Fitting a nanobody to a charged helical surface of SRP19

A helical surface rich in arginine, lysine and acidic residues poses an awkward chemical problem. Its charges are comfortable in water, and a binder that covers them has to repay the lost hydration with hydrogen bonds, ion pairs or nonpolar contact. The surface here belonged to the archaeal signal recognition particle 19 kDa protein, SRP19, and the binder was a nanobody. All complexes were modelled, and every binding outcome is a prediction drawn from those models.

Target sequence: MGHGDDMVIWLANIDAARSRSEGRKLAKGVSLKGPQLKELSKAAHNIGLQSQRESEKKYPKDRANTDAPLDGRITVTKKYSKSKTLKLLADEVRRLRKEKSDQ

Starting nanobody: QVQLQESGGGLVQAGGSLRLSCKASGIILSRYQVTWYRQAPGKERELVALILPSGITFTVDSVKGRFTISRDNVQNTVYLEMNNLKPEDTAVYYCNAFSSKRNLLYWGQGTQVTVSS

Folding the sequences together gives this model.
């Protein structure tokens, strides 16, 4: 039981349009353009991470900026390091996007 | 010409075993995420198991302990070993291979698994 050990994944963490100072925590070349919380949640489910969406949360570094979007976050089961979790999530989102576009 | 070919499906009695194969040509399968899906009539396609290029595997809870995914790099083949089969495992099983780096996704044609009670 991983009580209090859930990991927070912000959309900002995986967004290719953000700099690292703006919250990106995954290399730009493997980050996602225009990540959406819904697809991140589905990706987490597909790779065996229990998740909960919090769409009305604002990334901490954006909180003073009233023009910044409410990107949101998910909390996921802590199973891997944050960097590995981000990479696995990004890869699965890419797969889901490709699956949809190839139909 | 990239081709994925599933095989090993068939009719089996409950409690039985099958090994599905997903054999690739035209790609080096160990460089791809390979995912097994299944789809029963009237139901949405569901993920069953996956194996990453790193060798990390995941199987869904409903088949955990009964199904094992593995890879043979010499044969360029990914396997789904299915044990203690139940009627609810009846479905068409598909493999796909995905490269995040190349943004390429390939599908097999599927193989039927039918589990009789």
């Amino acid at each position: 039981m991983g009580h209090g050990d859930d990991m927070v994944i912000w959309l900002a963490n995986i967004d290719a349009a953000r700099s690292r100072s703006e919250g990106r925590k995954l290399a730009k070349g493997v980050s996602l353009k225009g990540p959406q919380l819904k697809e991140l949640s589905k990706a987490a489910h597909n790779i065996g991470l229990q998740s909960q969406r919090e769409s009305e949360k604002k990334y901490p570094k954006d909180r003073a900026n009233t023009d910044a979007p409410l990107d949101g976050r998910i909390t996921v089961t802590k199973k891997y390091s944050k960097s590995k979790t981000l990479k696995l999530l990004a890869d699965e989102v890419r797969r889901l996007r490709k699956e949809k576009s190839d139909q | 010409q990239v081709q994925l070919q599933e095989s090993g499906g068939g009719l089996v009695q409950a409690g039985g075993s099958l090994r599905l194969s997903c054999k690739a040509s035209g790609i080096i399968l160990s460089r791809y995420q390979v995912t097994w899906y299944r789809q029963a009539p009237g139901k949405e396609r569901e993920l069953v198991a996956l194996i990453l290029p790193s060798g990390i595997t995941f199987t869904v809870d409903s088949v955990k302990g009964r199904f094992t995914i593995s890879r043979d790099n010499v044969q360029n083949t990914v396997y789904l070993e299915m044990n203690n089969l139940k009627p609810e495992d009846t479905a068409v099983y598909y493999c796909n291979a995905f490269s995040s780096k190349r943004n390429l996704l390939y599908w097999g044609q599927g193989t039927q698994v039918t589990v009789s009670s």

Numbering is sequential along each chain, not by an antibody scheme. At the start, the nanobody's Gln33, Tyr37 and Ser100 hydrogen-bonded to the target's Glu92, Arg95 and Asp91, respectively, and its Arg45 paired with Glu99. Its Phe98 lay across Arg94, Arg95 and Lys98. Each mutant was built from the best design so far, the template, and compared with it. Replacements are always in the nanobody, and the residues they touch are the target's.

The first mutant combined Phe58 to Val with Leu104 to Ile. Phe58, in CDR2, had rested on Ile47 and Gly48, while Leu104, in CDR3, only grazed Lys98. The target was predicted to find this a tighter partner, and it became the template. Val58 kept Ile47, Ile104 stayed peripheral, and the binder's Ile56 reached Tyr80. A smaller residue at 58 may have let CDR2 settle closer.

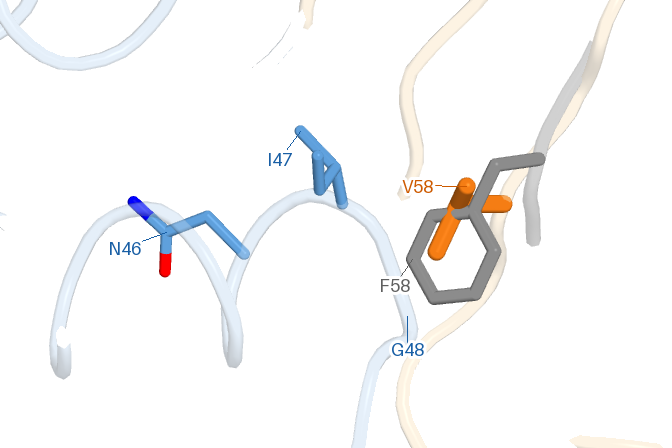
Phe58 to Val near Asn46, Ile47 and Gly48, with the old side chain gray, the new one orange and target residues blue. Dashes in these pictures mark polar contacts in a single prediction; a bond that most other predictions lack is treated as absent in the text.

Next came Val58 to Phe with Asn103 to Gly. The valine had touched Ile47, and the asparagine, in CDR3, had brushed Arg94 and Lys98. In a word, the prediction was worse, and by a wide margin. Phe58 still met Ile47, and Gly103 skimmed Lys98. The restored bulk or a floppier CDR3 could have been responsible.

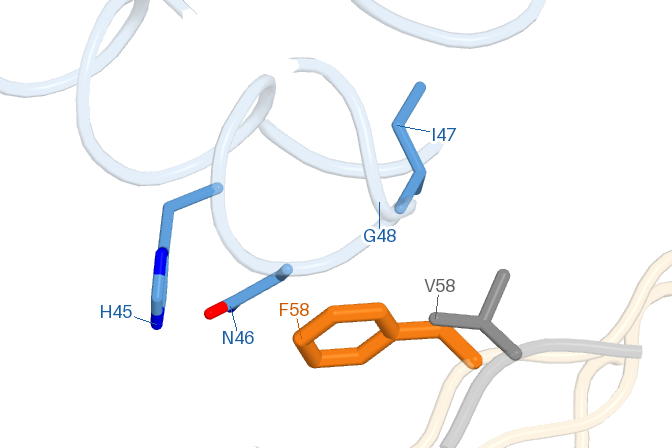
Val58 to Phe beside His45, Asn46, Ile47 and Gly48.

Ile56 to Trp and Val58 to Leu altered the CDR2 residues lying against Tyr80 and Ile47, respectively. Modelled with the target, this mutant appeared a much weaker binder. The nanobody shifted, with Trp56 covering Tyr80, Lys84 and Leu88, and Leu58 moving to Tyr80. Despite a new salt bridge from its Asp61 to Lys79, it lost hydrogen bonds to Glu92 and Glu99, and Phe98 left Lys98. The added bulk probably pushed it out of register.

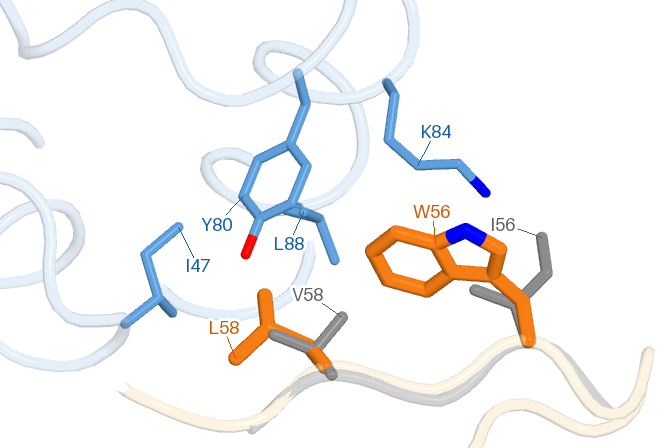
Ile56 to Trp and Val58 to Leu with Ile47, Tyr80, Lys84 and Leu88, the old binder laid onto the new pose.

Asn103 to Asp and Ile104 to Phe changed residues at the fringe, near Arg94 and Lys98. Against the template, this was computed to be by far the weaker binder. No reliable placement emerged, so contacts could not explain the loss.

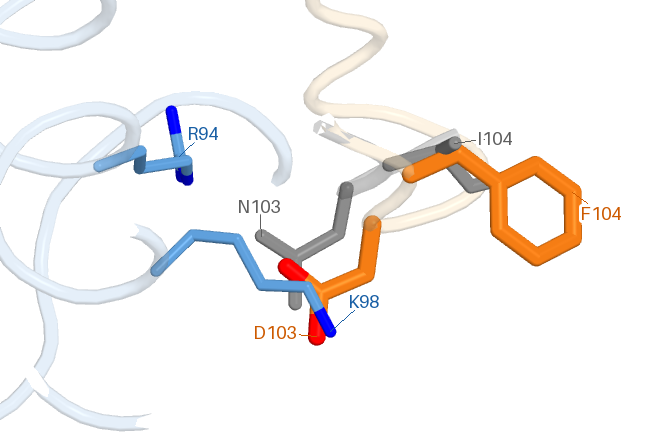
Asn103 to Asp and Ile104 to Phe near Arg94 and Lys98.

Leu52 to Phe was paired with Ile104 to Val. The CDR2 leucine had scarcely reached Leu88, and the isoleucine scarcely reached Lys98. The models gave the target a tighter partner, which became the template. Phe52 bridged Ile47 and Leu88, while Val104 remained marginal. The binder's Ile56 gained Leu88 and its Thr35 gained Arg95, though Ser100 sat less snugly against Asp91. The ring plausibly filled a hydrophobic gap that leucine could not span.

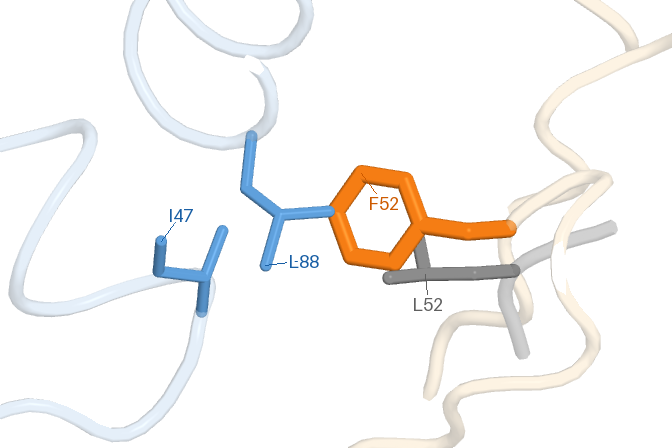
Leu52 to Phe with Ile47 and Leu88.

Ile28 to Ser changed a CDR1 residue with no lasting target contact, and Ile56 to Val trimmed one touching Tyr80, Lys84 and Leu88. The computed verdict was better, and both were carried forward. Ser28 stayed clear of the target and Val56 kept only Tyr80, so the contacts offered no explanation.

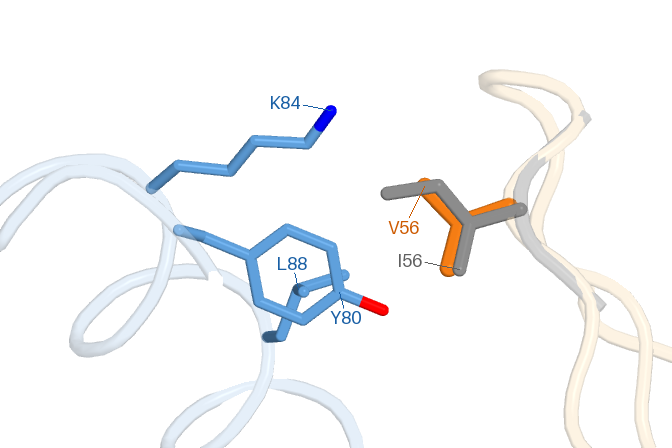
Ile56 to Val beside Tyr80, Lys84 and Leu88.

Ser100 to Pro removed the hydroxyl from the residue bonded to Asp91, and Arg102 to Leu changed a CDR3 residue that made no regular contact. In the model, this mutant seemed about equal as a binder, and the template stayed. Pro100 leaned on Asp91, Leu102 remained free, and the binder's Arg45 lost its salt bridge to Glu99. Neither lost polar link looked essential.

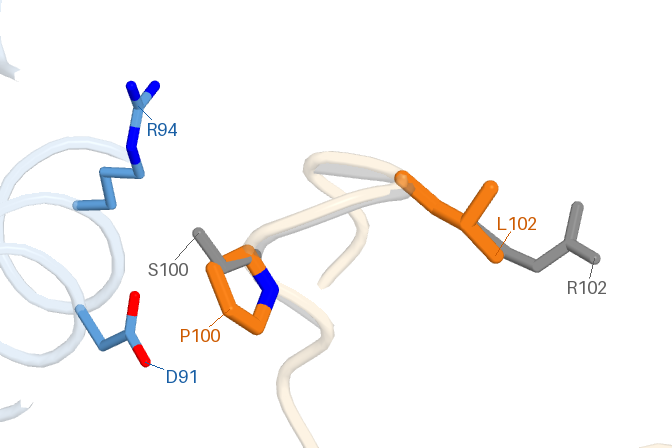
Ser100 to Pro and Arg102 to Leu, shown with Asp91 and Arg94.

Thr35 to Trp and Val58 to Tyr put aromatic rings where small residues had touched Arg95 and Ile47. Of mutant and template, the mutant was predicted to be much the weaker. Its position on the target was uncertain, perhaps because one or both rings lacked room.

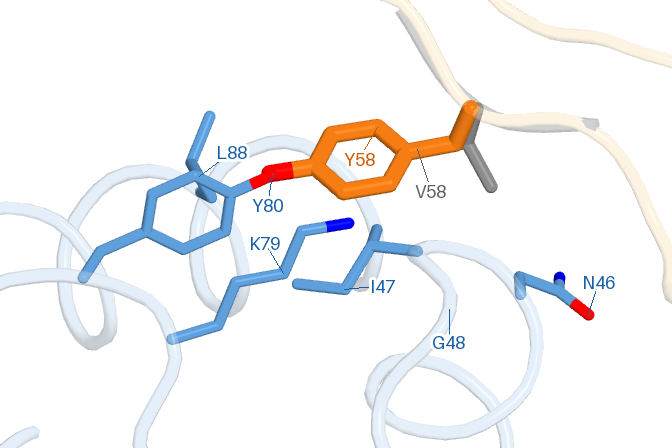
Val58 to Tyr laid onto the earlier design's pose, near Ile47, Gly48 and Tyr80.

Thr35 to Gln came with Phe98 to Glu. The threonine had met Arg95, and the CDR3 ring had covered Arg94, Arg95 and Lys98. The target was expected to find this a far looser partner, and no dependable complex formed in the modelling. Glutamate might seem suited to basic neighbours, but their long nonpolar stems may have needed a flat face to lie against.

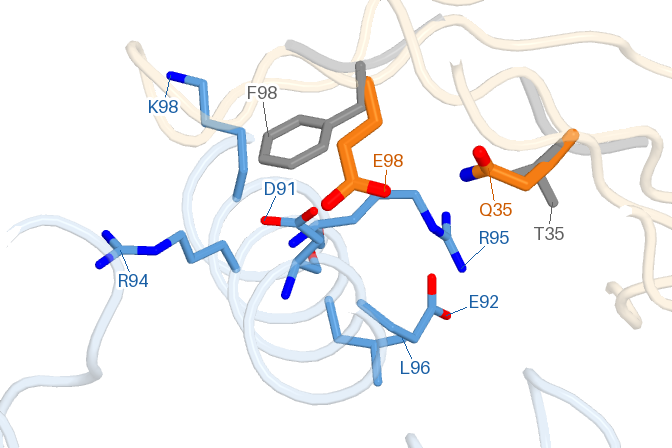
Phe98 to Glu and Thr35 to Gln laid onto the earlier design's pose, near Arg94, Arg95 and Lys98.

Another mutant joined Thr35 to Gln, Val58 to Ala and Arg102 to Leu. The old residues had touched Arg95, Ile47 and nothing consistently, in that order. Better was the word for this prediction, and all three entered the template. Gln35 and Ala58 kept those partners and Leu102 stayed free, while the binder's Leu50 gained Asn46 and its Val56 gained Leu88. Alanine may have allowed a closer approach, though no replacement was isolated. Since Gln35 was tolerated here, Glu98 became the likelier cause of the preceding loss.

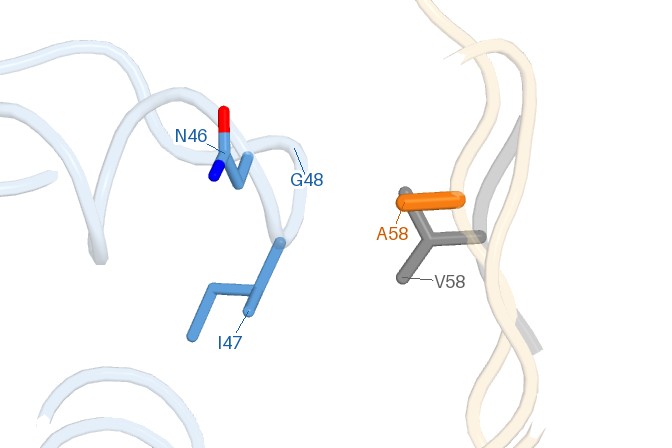
Val58 to Ala beside Asn46, Ile47 and Gly48.

Gln35 to Glu and Phe52 to Val changed the residue against Arg95 and the ring spanning Ile47 and Leu88. The modelled complex suggested a much weaker binder. Glu35 formed a salt bridge with Arg95 but sat near the like charge of Glu92. Val52 held only Leu88, which Val56 lost, although Leu50 picked up Ile47. Repulsion and the missing ring could each have outweighed the ion pair.

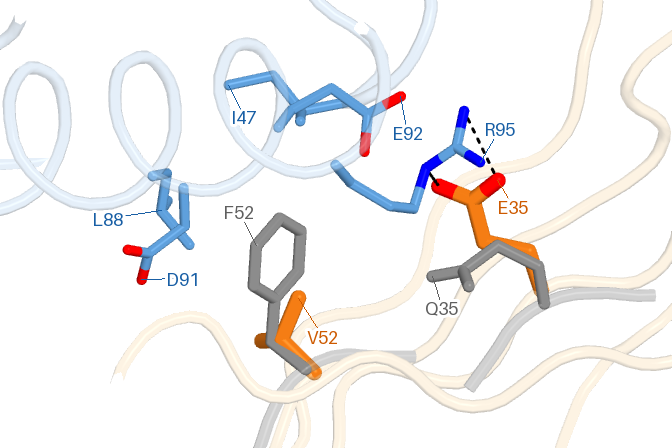
Phe52 to Val and Gln35 to Glu with Ile47, Leu88, Glu92 and Arg95.

Val56 to Ile enlarged a residue resting on Tyr80 and Leu88, while Lys101 to Leu changed an unengaged CDR3 position. The mutant was computed to be neither clearly stronger nor weaker, and was not kept. Ile56 added Lys84, and Leu101 made no lasting contact. Position 56 apparently accepted either branched residue.

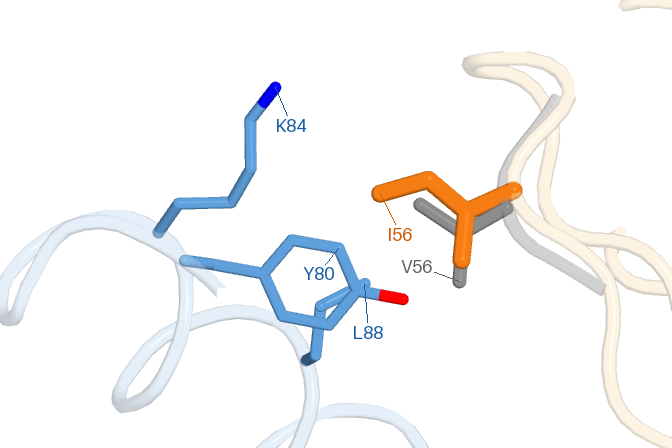
Val56 to Ile beside Tyr80, Lys84 and Leu88.

Ala58 to Pro and Phe98 to His altered the contacts with Ile47 and with Arg94, Arg95 and Lys98. The prediction left the target with a far looser partner. Both new residues kept those neighbours, but the binder's Leu50 lost Asn46. Proline may have strained the backbone, or the smaller, more polar histidine may have covered the basic stems poorly.

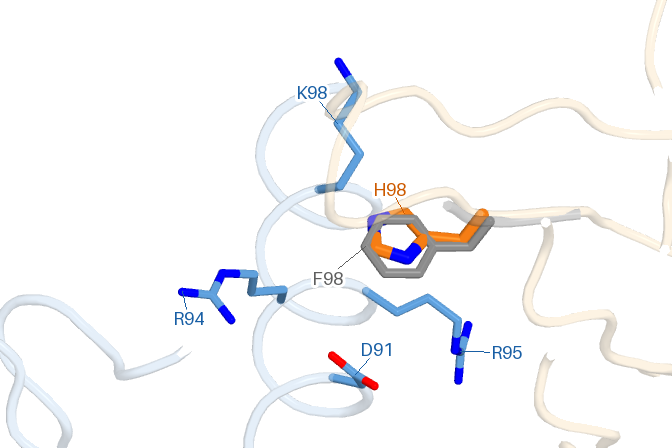
Phe98 to His among Asp91, Arg94, Arg95 and Lys98.

Ser54 to Gly, in CDR2, and Asn103 to Thr changed residues that merely brushed Leu88 and Lys98. The computed result was essentially neutral, leaving the template in place. Gly54 fell out of contact and Thr103 stayed marginal, so little was probably at stake.

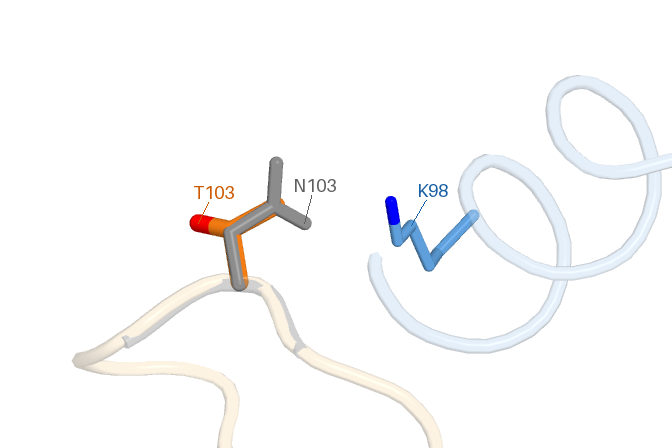
Asn103 to Thr near Lys98.

Phe52 to Leu was combined with Ser54 to Ile. The ring had linked Ile47 and Leu88, and the serine had grazed Leu88. As modelled, this appeared a weaker binder. Both new residues touched Leu88, but position 52 lost Ile47, the binder's Val56 lost Leu88, and its Tyr37 no longer lay against Arg95. More aliphatic contact with Leu88 seemingly could not replace the ring's reach.

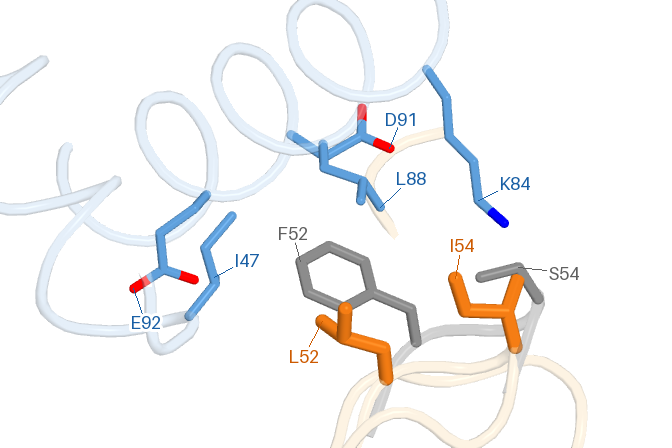
Phe52 to Leu and Ser54 to Ile with Ile47, Lys84 and Leu88.

Ser100 to Asp and Val104 to Tyr changed the hydrogen-bonding partner of Asp91 and a slight contact with Lys98. Predicted binding was about level with the template, which was retained. Asp100 paired with Arg94 but lay close to Asp91, so attraction and repulsion may have cancelled. Tyr104 stayed peripheral, and the binder's Tyr37 lost its packing against Arg95.

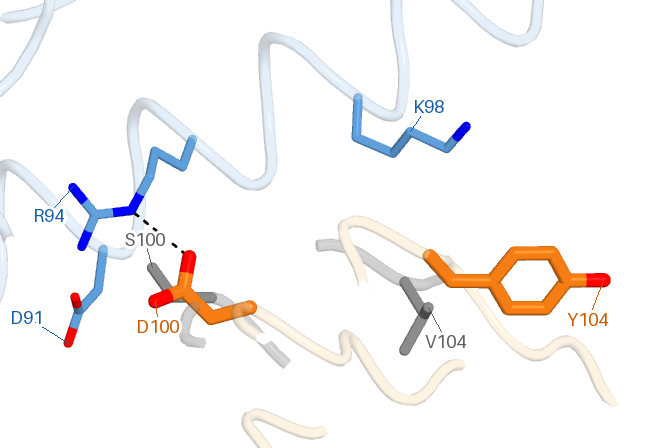
Ser100 to Asp and Val104 to Tyr near Asp91, Arg94 and Lys98.

Ser54 to Glu, Ala58 to Gln and Ser100 to Asp changed residues beside Leu88, Ile47 and Asp91, respectively. The target was predicted to hold this partner far more loosely. The nanobody sat differently, with Glu54 and Gln58 disengaged and Asp100 against Tyr80, ion-paired to Lys84. Asp100 had just been tolerated, which pointed to the larger polar residues facing the hydrophobic patch.

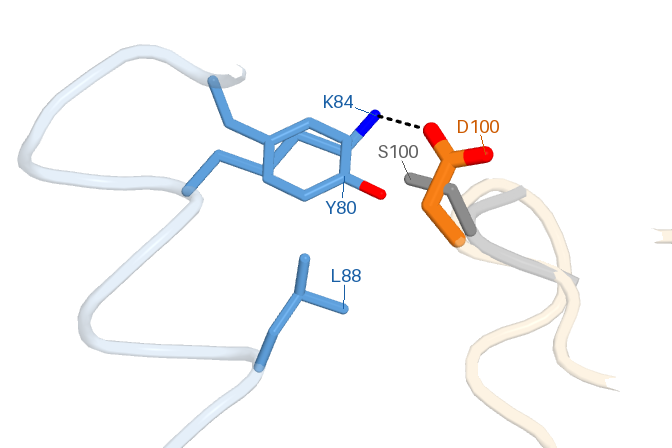
Ser100 to Asp with Tyr80, Lys84 and Leu88, the old binder laid onto the new pose.

Phe52 to Met and Ser100 to Arg changed the bridge between Ile47 and Leu88 and the partner of Asp91. The computed verdict was much worse. Met52 kept only Leu88. Arg100 formed a salt bridge with Asp91 and touched Val30 and Arg94, but approached the positive Lys87, while the binder's Gln33 gained Arg95. Either that repulsion or the loss of Ile47 could have been the cost.

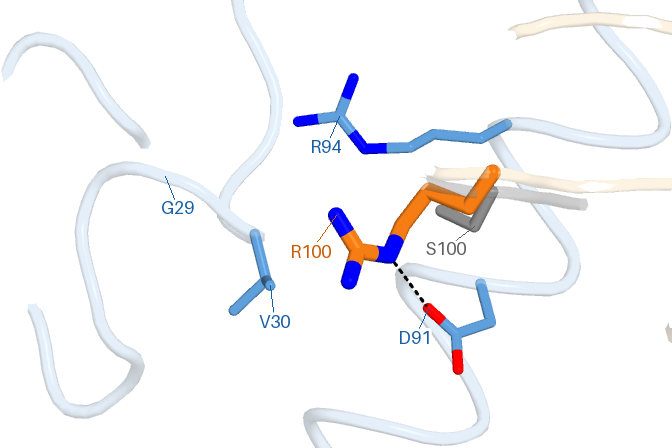
Ser100 to Arg near Gly29, Val30, Asp91 and Arg94.

Phe52 to His and Phe98 to Pro replaced the rings lying on Ile47 and Leu88 and on Arg94, Arg95 and Lys98. In modelling, this seemed a far weaker binder, with no trustworthy placement. Losing both broad nonpolar faces was a plausible reason.

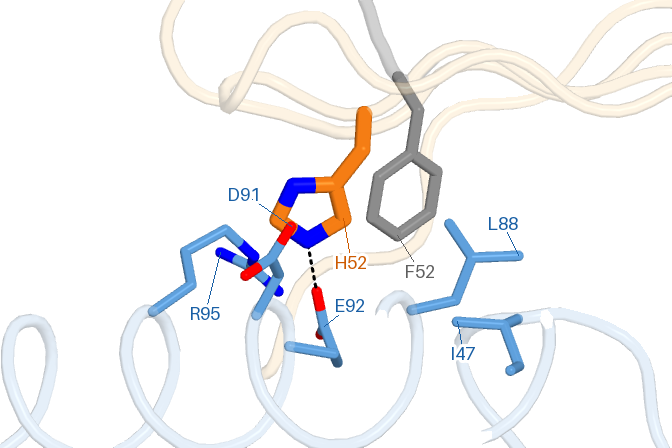
Phe52 to His with Ile47, Leu88, Asp91, Glu92 and Arg95.

The best design overall was therefore the template carrying Ile28 to Ser, Thr35 to Gln, Leu52 to Phe, Ile56 to Val, Phe58 to Ala, Arg102 to Leu and Leu104 to Val. It was predicted to bind far better than the starting nanobody, with a confidently modelled interface.

Final nanobody: QVQLQESGGGLVQAGGSLRLSCKASGISLSRYQVQWYRQAPGKERELVALIFPSGVTATVDSVKGRFTISRDNVQNTVYLEMNNLKPEDTAVYYCNAFSSKLNVLYWGQGTQVTVSS

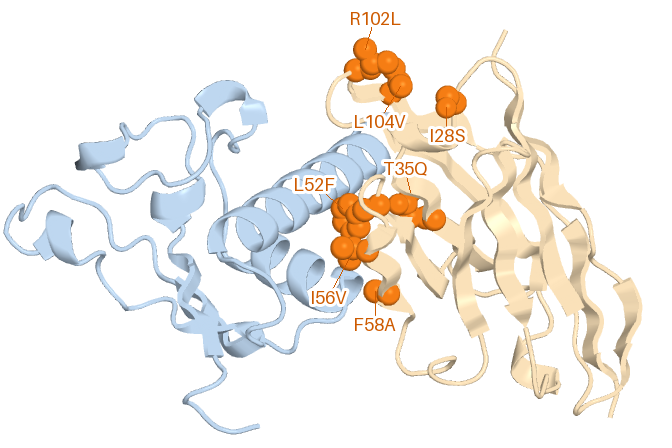
The whole final complex, with the target pale blue, the binder pale orange and side chains that differ from the start as orange spheres.

Although replacements always came in groups, the predictions favored a consistent arrangement. The binder needed phenylalanine at 52 to span the target's Ile47 and Leu88, and at 98 to cover the stems of Arg94, Arg95 and Lys98. Alanine or valine suited position 58 against Ile47, and valine or isoleucine suited 56 against Tyr80. Neutral polar residues served the charged helix, with Gln33 at Glu92, Gln35 and Tyr37 at Arg95, and Ser100 at Asp91, though position 100 allowed some variety. The binder's Leu47 and Leu50 against Asn46, and its Leu105 and Trp107 against Glu99, completed the interface. The predictions argued against losing either phenylalanine, putting tryptophan at 35 or 56, and placing larger residues or proline at 58. Added charges brought no predicted gain, probably because on this surface a salt bridge tended to come with a like charge close by.